# Designing a minibinder against the tail terminator

The target is the tail terminator, with this sequence: MTDPIPMLELPDWYEGGYTDAEDLVCQYFRWLLGDKVFVCTWLPEGHYVLSPGQPVGGTQPTLRVWRQPGKSDEDTRIDFALVQIAAITPTRKESWELIEFIRRMLEEPVCKGVEVVLSDGTSSSIKSSAEWLGPQLIPERLVDEKFIPVTFKIGLRESESLPNYRKVLNTLPR

The starting binder, a 66-residue minibinder, is: HRRRPSRRSRRFRRFLRSLREDVQEKYRRFKGSGGSAAPADDGSVRRTAEQFESMFDVIDDLLDDA

Computed backbone of the complex, before any changes:
């Protein structure tokens, strides 16, 4: 009988990573919407958009959250991310209604500073939020407007409790 | 200013009303949890309350626009 497969063991000095913009936006909407809307980063097999003849789990309204490349603000230590949020419902009308709601919930008076628990158990909040690209028709899906994305520029900040890993690495023995 | 005429679906209006109830429950729990000793009154409590109020305002605005 072989021994159990070893679990990944990270170095003792590792205290975790930096804020994940995708997770932050997902967890904000999960906190807000609960089970009324399915929030994901990729559509599961059987989702009604992918398998319209044999969907699994019904036709729950869906948000798909996907990070695009972004840049850090070199002067303030605020990381910025471009995050796409797509509203997906069985009908064009409801998808437009949902994306309008999403745009309103990402206005700064509403979202800035709302503390949410990230997937790793730490807390964080959106530090800034500005619409980068408004609701768009996807060209290959022009006739089917059930998938309606917007893109927001989301301001992040490094976790205050995380060490400077570059500095830590520079102090380790060779 | 210019909005689409009276166009919120009945299903979306129901979603908004249900969501408003959920947010109101979150707000009640936030206020009730302030029973621990001396919650911070440094602006974080005030800011959180303002955020809930902003959420209610948006939801109510969307419902009125139906």
């Amino acid at each position: 009988m072989t021994d159990p497969i070893p679990m990944l063991e990270l170095p003792d000095w590792y205290e975790g990573g930096y804020t994940d913009a995708e997770d932050l936006v997902c967890q904000y909407f999960r906190w807000l919407l609960g089970d009324k809307v399915f929030v994901c980063t990729w559509l599961p097999e059987g989702h009604y958009v992918l398998s319209p003849g044999q969907p699994v789990g019904g036709t729950q309204p869906t948000l798909r959250v996907w990070r695009q490349p972004g840049k850090s603000d070199e002067d303030t230590r605020i990381d910025f991310a471009l995050v796409q949020i797509a509203a997906i419902t069985p009908t064009r009308k409801e998808s437009w209604e949902l994306i309008e709601f999403i745009r309103r919930m990402l206005e700064e008076p509403v979202c800035k500073g709302v503390e949410v628990v990230l997937s790793d158990g730490t807390s964080s909040s959106i530090k800034s939020s500005a619409e980068w690209l408004g609701p768009q028709l996807i060209p290959e899906r022009l006739v089917d407007e059930k998938f309606i994305p917007v893109t927001f520029k989301i301001g992040l900040r490094e976790s205050e409790s995380l060490p400077n890993y570059r500095k830590v690495l520079n102090t380790l023995p060779r | 200013h210019r909005r689409r005429p009276s166009r919120r679906s009945r299903r979306f209006r129901r979603f908004l009303r249900s969501l408003r109830e959920d947010v109101q429950e979150k707000y009640r729990r936030f206020k009730g949890s302030g029973g621990s000793a001396a919650p911070a009154d440094d602006g974080s409590v005030r800011r959180t309350a303002e955020q809930f109020e902003s959420m209610f305002d948006v939801i109510d605005d969307l419902l009125d626009d139906a």

All structures and changes in binding described here are computed predictions, not measurements.

## Helix 1 and the loop before it

The first variant makes two changes to the starting binder, R8->E and L19->M. Loop residue R8 forms a salt bridge with target E100, and L19 in helix 1 rests against target L33, K36 and F101. The prediction is a large regression, so the starting design remains the current lead. No reliable bound arrangement emerges. A glutamate near target E100 could turn attraction into repulsion, but its effect cannot be separated from the methionine's.

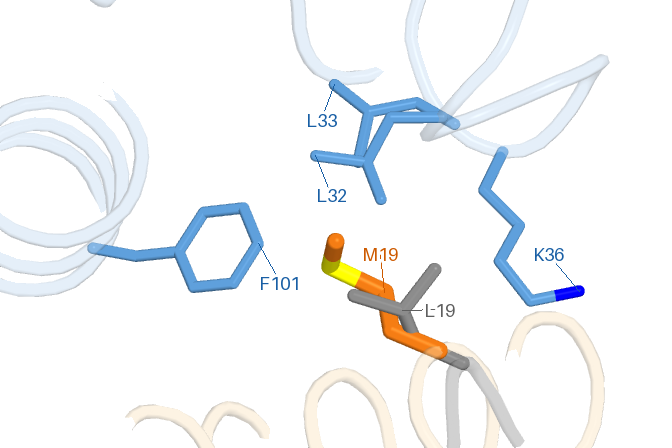
Binder change L19->M, old side chain in gray and new in orange, with target L32, L33, K36 and F101 in blue. Only one of the repeated predictions is pictured each time, with dashes for its possible hydrogen bonds; some don't hold up in repeat predictions, and the text doesn't count them.

Next come L19->Y and D22->G, both in helix 1. Binder L19 touches target L33, K36 and F101, while D22 pairs its charge with that same K36. For binding to the target, the combination is predicted to be strongly detrimental, and it is dropped. The model cannot place this binder with confidence. Tyrosine may be too bulky for the leucine's site, while glycine gives up the salt bridge and tends to destabilize helices.

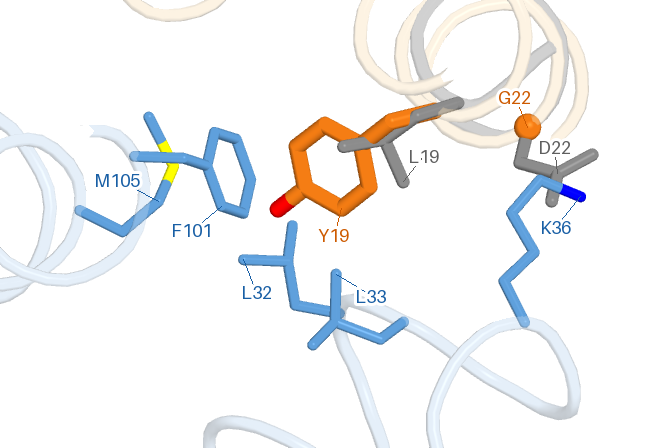
Binder changes L19->Y and D22->G with target L32, L33, K36, F101 and M105.

R8->S with D22->E alters the binder's salt-bridge partners for target E100 and K36, respectively. In models of the complex, this variant binds far less favorably than the current lead, which stays. Its position on the target is uncertain. Serine removes a charge and glutamate moves one farther from the helix; either or both might be responsible.

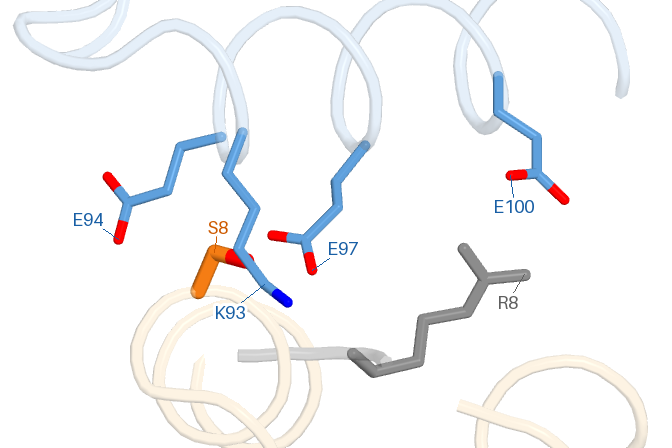
Binder change R8->S with target K93, E94, E97 and E100.

R11->E changes a helix 1 residue that lies against target E94 and forms a salt bridge with it. Relative to the current lead, it makes a much poorer predicted binder and is not kept. No dependable complex is available to inspect, but charge reversal is a likely cause: target E94, E97 and E100 form an acidic stretch that should attract arginine and repel glutamate.

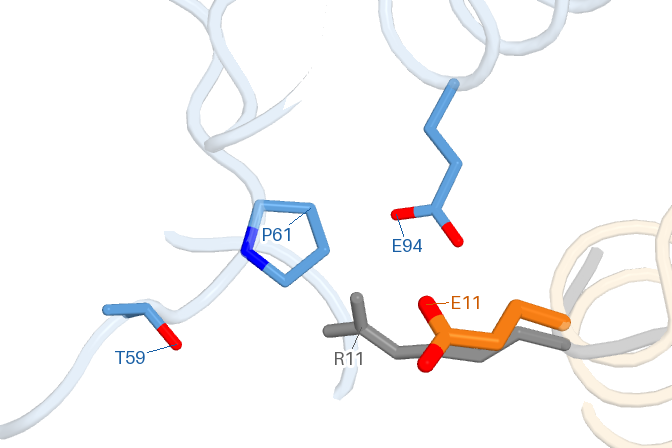
Binder change R11->E with target T59, P61 and E94.

L16->M and D22->V replace two helix 1 residues, one touching target F101 and the other bridging to target K36. In our computational screen, the pair is predicted to weaken binding greatly, leaving the current lead in place. The bound arrangement is unresolved. Valine cannot pair with a lysine and is a poor helix former, which may explain the loss, although methionine could contribute too.

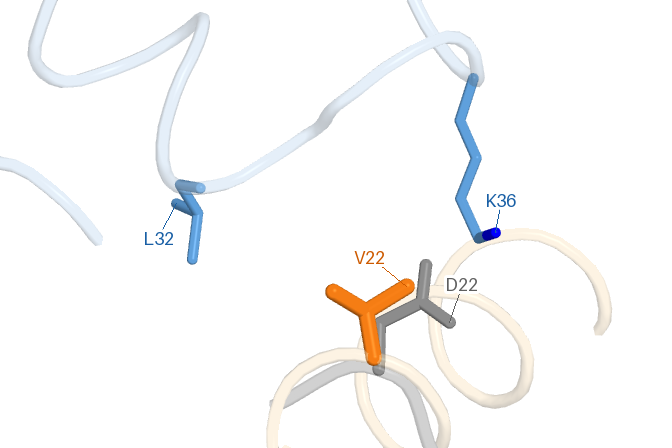
Binder change D22->V with target L32 and K36.

## The loop between the helices

R47->Y changes a binder loop residue that only grazes target K112. The prediction is an improvement, and this variant becomes the current lead. Y47 hydrogen-bonds to target Y28 and the backbone of target V110, and nestles against target Y28, W31 and V114. This aromatic, nonpolar patch probably suits a ring with a polar tip better than a charged arginine.

Elsewhere, binder S44 gains a backbone-to-backbone hydrogen bond with target V117, and binder F15 and L19 reach target L33 and L32, respectively. Binder L19 loses its contact with target K36, as does M55 with target W31.

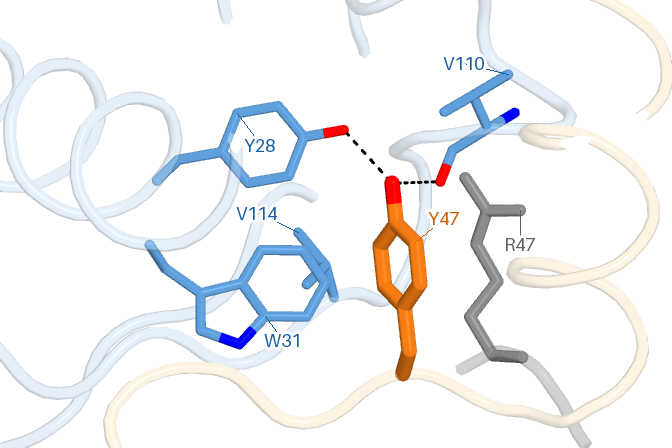
Binder change R47->Y with target Y28, W31, V110 and V114.

With Y47 in place, the next variant adds D42->L and S44->G in the same loop. Binder D42 makes only slight contact with target W31, and S44 bonds through its backbone to target V117. For binding, the pair is predicted to be beneficial, and both changes join the current lead.

The L42 backbone hydrogen-bonds to target W31, G44 keeps the bond to target V117, and binder P39 settles against target E115 and V117. Target V110 loses its hydrogen bond from Y47 and its contact with binder M55. Both new residues interact through their backbones, so the gain may come from a better-fitting loop shape, though neither change can be credited alone.

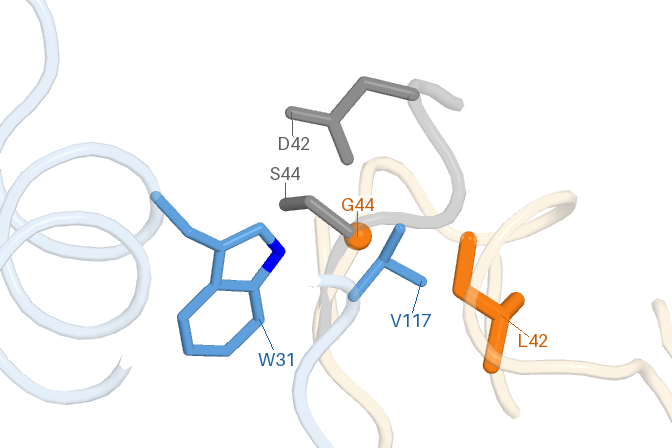
Binder changes S44->G and D42->L with target W31 and V117.

## Around target E100

R8->Y replaces the binder arginine that bridges to target E100. In the modelled complex, this variant binds about as favorably as the current lead, so R8 stays. Y8 lies against target E97 instead. Binder F52 and M55 gain contacts with target W31 and V110, respectively, while Y47 parts from target V110 and L62 from target E100. The salt bridge appears dispensable in this design, perhaps because new packing makes up for it.

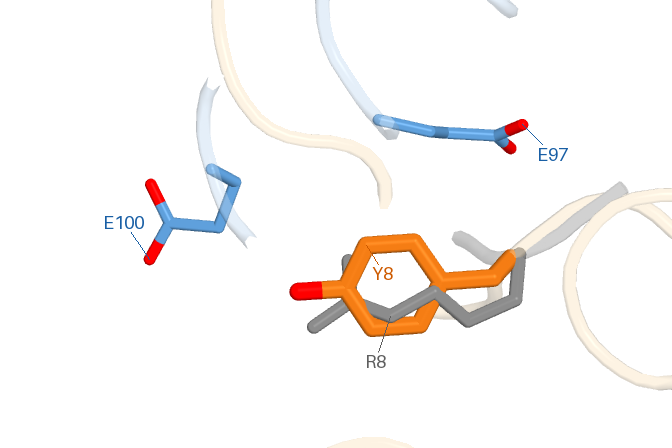
Binder change R8->Y with target E97 and E100.

L62->K alters a helix 2 residue that leans on target E100 and F101. Relative to the current lead, it gives a roughly equivalent predicted binder and is not adopted. K62 still touches target F101, presumably through its hydrocarbon stem, but sits near the like charge of target R104. Binder F12 and F15 gain target L98, and F52 gains target W31. The R8 salt bridge disappears, along with the contacts of binder F15 with target L33 and L19 with target L32. These gains and losses may roughly cancel.

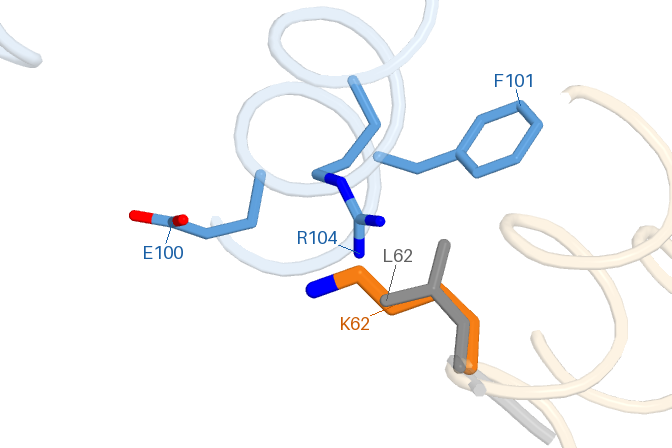
Binder change L62->K with target E100, F101 and R104.

R46->K is paired with L62->Y. Binder R46, in the loop between the helices, lies against target E115 and shares a backbone hydrogen bond with it; L62 touches target E100 and F101. Our screen predicts essentially unchanged binding, and the current lead stands.

K46 keeps the backbone bond, which needs no particular side chain. Y62 hydrogen-bonds to the backbone of target E100 and contacts target F101 and R104. Binder V58 and I59 reach target F101, and F52 reaches target W31, but the salt bridges of binder R8 and D61 are lost, as is the P39 contact with target V117. Added packing plausibly offsets the lost charge pairs.

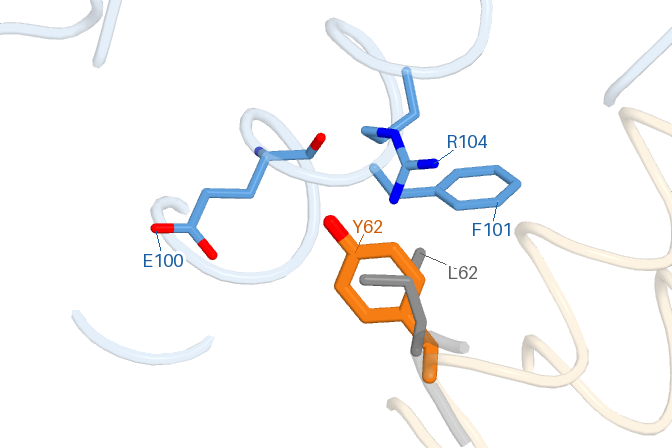
Binder change L62->Y with target E100, F101 and R104.

## Along the target strand at V117

P39->R and V45->A both fall in the binder's connecting loop. P39 rests on target E115 and V117, and V45 sits among target Y28, W31 and V116. The predicted result is a large regression from the current lead, and neither change is kept. R39 finds no stable partner, A45 reaches only target W31, and binder Y47 loses target V110. Reduced nonpolar packing is the likely cause, with each change's share unknown.

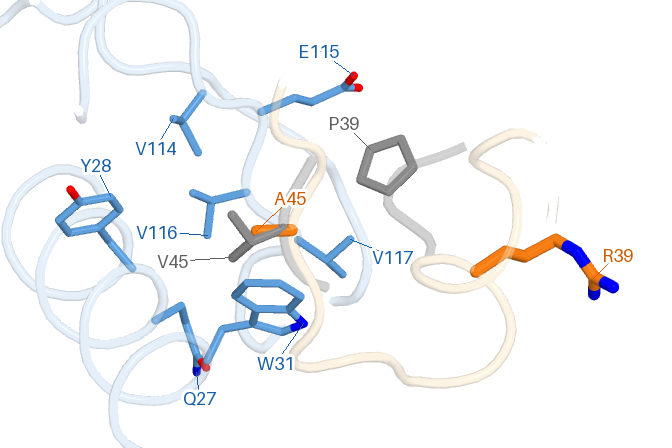
Binder changes V45->A and P39->R with target Y28, W31 and V114 through V117.

G44->L replaces the binder glycine whose backbone pairs with that of target V117. For binding, the change is predicted to be detrimental, so G44 stays. L44 and binder M55 both gain contact with target W31, but the backbone bond is gone. Since serine and glycine both support that bond, a bulky side chain probably draws the loop away from the strand.

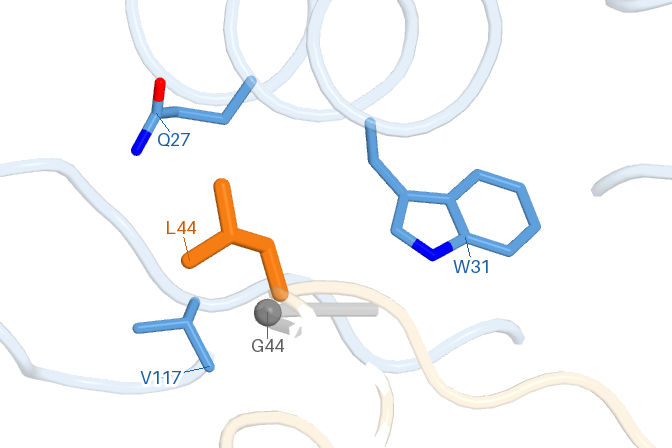
Binder change G44->L with target Q27, W31 and V117.

## The N-terminal loop, the helices and the patch at target Y28

R8->A and Y47->E come together. Binder R8 bridges to target E100, while Y47 hydrogen-bonds to target Y28 and contacts target Y28, W31, V110 and V114. As modelled, this variant binds far less favorably than the current lead and is discarded. It has no trustworthy placement on the target. Because R8->Y is tolerated, suspicion falls on putting a charge into the nonpolar site of Y47, though alanine at position 8 is not tested alone.

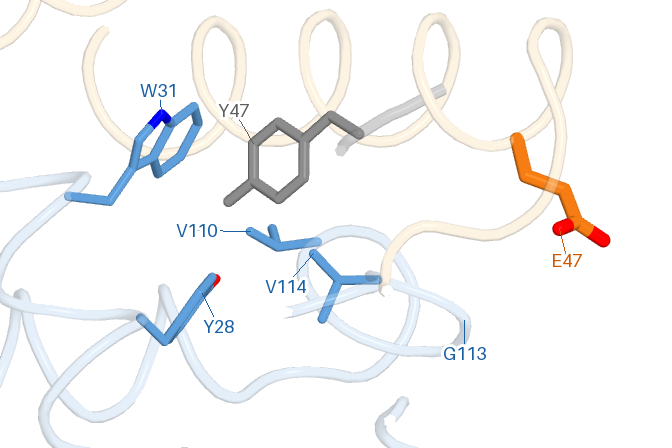
Binder change Y47->E with target Y28, W31, V110, G113 and V114.

R7->E and S18->A change two polar binder residues. The backbone of loop residue R7 hydrogen-bonds to target K93, and S18 in helix 1 hydrogen-bonds to target K36. Relative to the current lead, the pair makes a much poorer predicted binder and is set aside. Neither new residue holds a lasting contact, and the binder shifts: F12 and F15 leave target F101, and Y47 leaves target V110. The two hydrogen bonds may help position helix 1, or the added negative charge may be unwelcome near the target's acidic stretch.

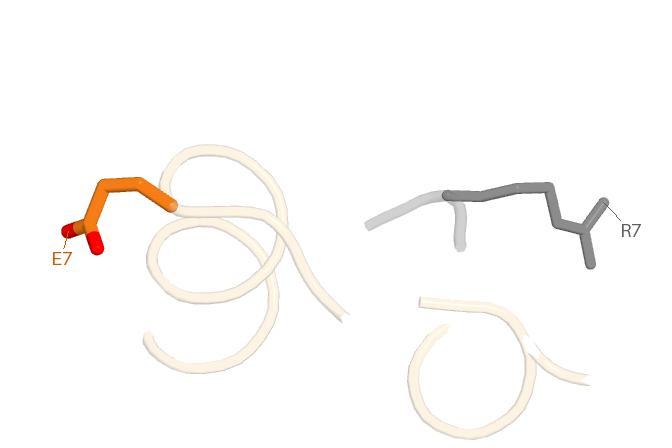
Close-up of binder change R7->E.

Q51->Y alters a helix 2 residue that hydrogen-bonds to the backbones of target V110 and K112 and lies against V110. In our screen, it is predicted to weaken binding greatly, so Q51 is retained. Y51 hydrogen-bonds to target Y28 and contacts target Y28, W31, V110 and V114, and binder M55 gains target W31. However, the glutamine's bonds vanish, binder F12 and F15 lose target F101, and F15 also loses target L33. The new ring takes the same partners as binder Y47, and fitting both may pull helix 1 out of place.

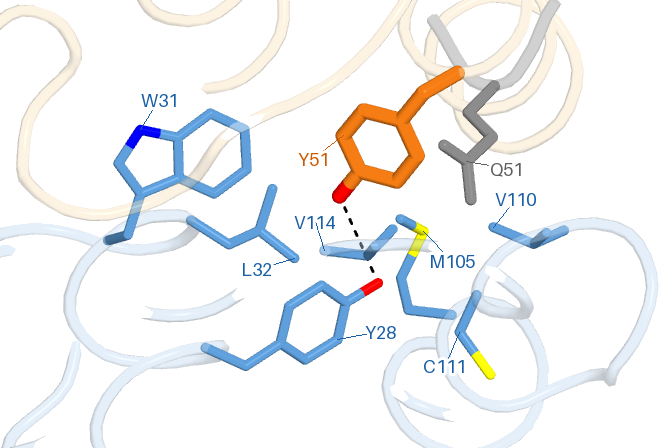
Binder change Q51->Y with target Y28, W31, V110, V114 and their neighbors.

V45->F is combined with D61->E. Binder loop residue V45 contacts target Y28, W31 and V116, and D61 in helix 2 forms a salt bridge with target R104. The prediction is a regression from the current lead, and both changes are dropped. F45 keeps the valine's partners and adds target Q27, while E61 preserves the bridge. Binder F15 trades target L33 for L98, L19 loses target L32, and P39 loses target E115. Contacts at the changed positions do not explain the result; the larger ring may disturb the fit elsewhere.

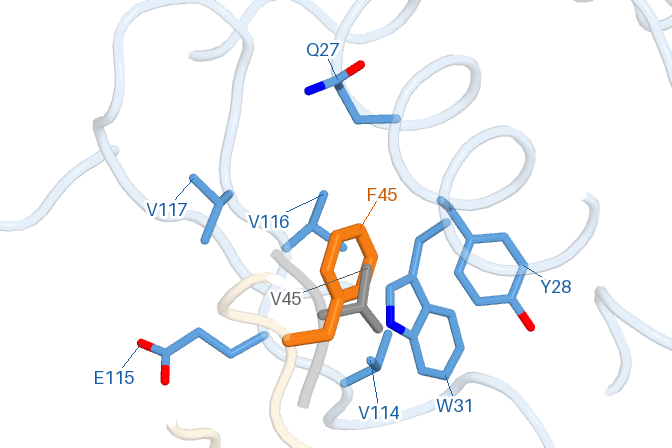
Binder change V45->F with target Q27, Y28, W31 and V114 through V117.

## The whole interface

The best design carries D42->L, S44->G and R47->Y, and is predicted to bind far better than the start, with a confidently modelled interface. Its sequence is: HRRRPSRRSRRFRRFLRSLREDVQEKYRRFKGSGGSAAPADLGGVRYTAEQFESMFDVIDDLLDDA

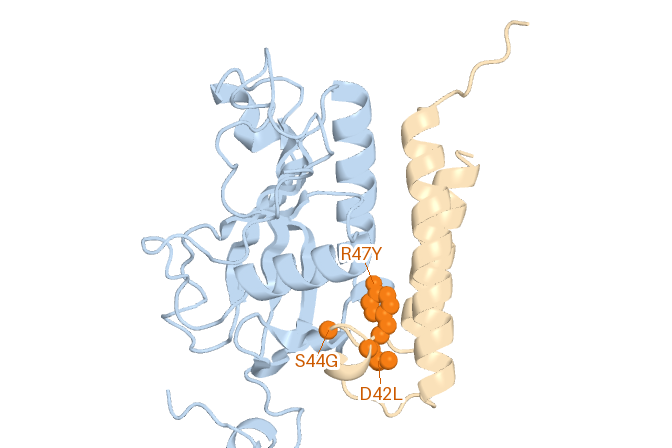
The final complex, with the target in pale blue, the binder in pale orange and the side chains that differ from the start as orange spheres.

The predictions favor a binder loop that covers target Y28 and W31 and pairs its backbone with target E115 and V117. Tyrosine at binder position 47 has the clearest support, as it improves predicted binding on its own. L42 and G44 help as a pair, and position 44 appears to need a small residue. Compact, nonpolar P39 and V45 also seem preferred, though that evidence comes from paired changes.

On helix 1, the favored design places nonpolar F12, F15, L16 and L19 around target F101, positive R11 opposite target E94, and polar S18 and acidic D22 beside target K36. Of these, only R11 is tested alone. On helix 2, it keeps Q51 bonded to the target backbone and acidic D61 facing target R104. Binder positions 8 and 62 are more tolerant: tyrosine at 8 or lysine at 62 leaves predicted binding about the same.

The predictions argue against negative charge facing the target's acidic stretch or its aromatic patch, bulk at binder position 44, and a second tyrosine at position 51. They also disfavor gaining local contacts at the cost of the loop's backbone pairing or the hold of helix 1 on target F101.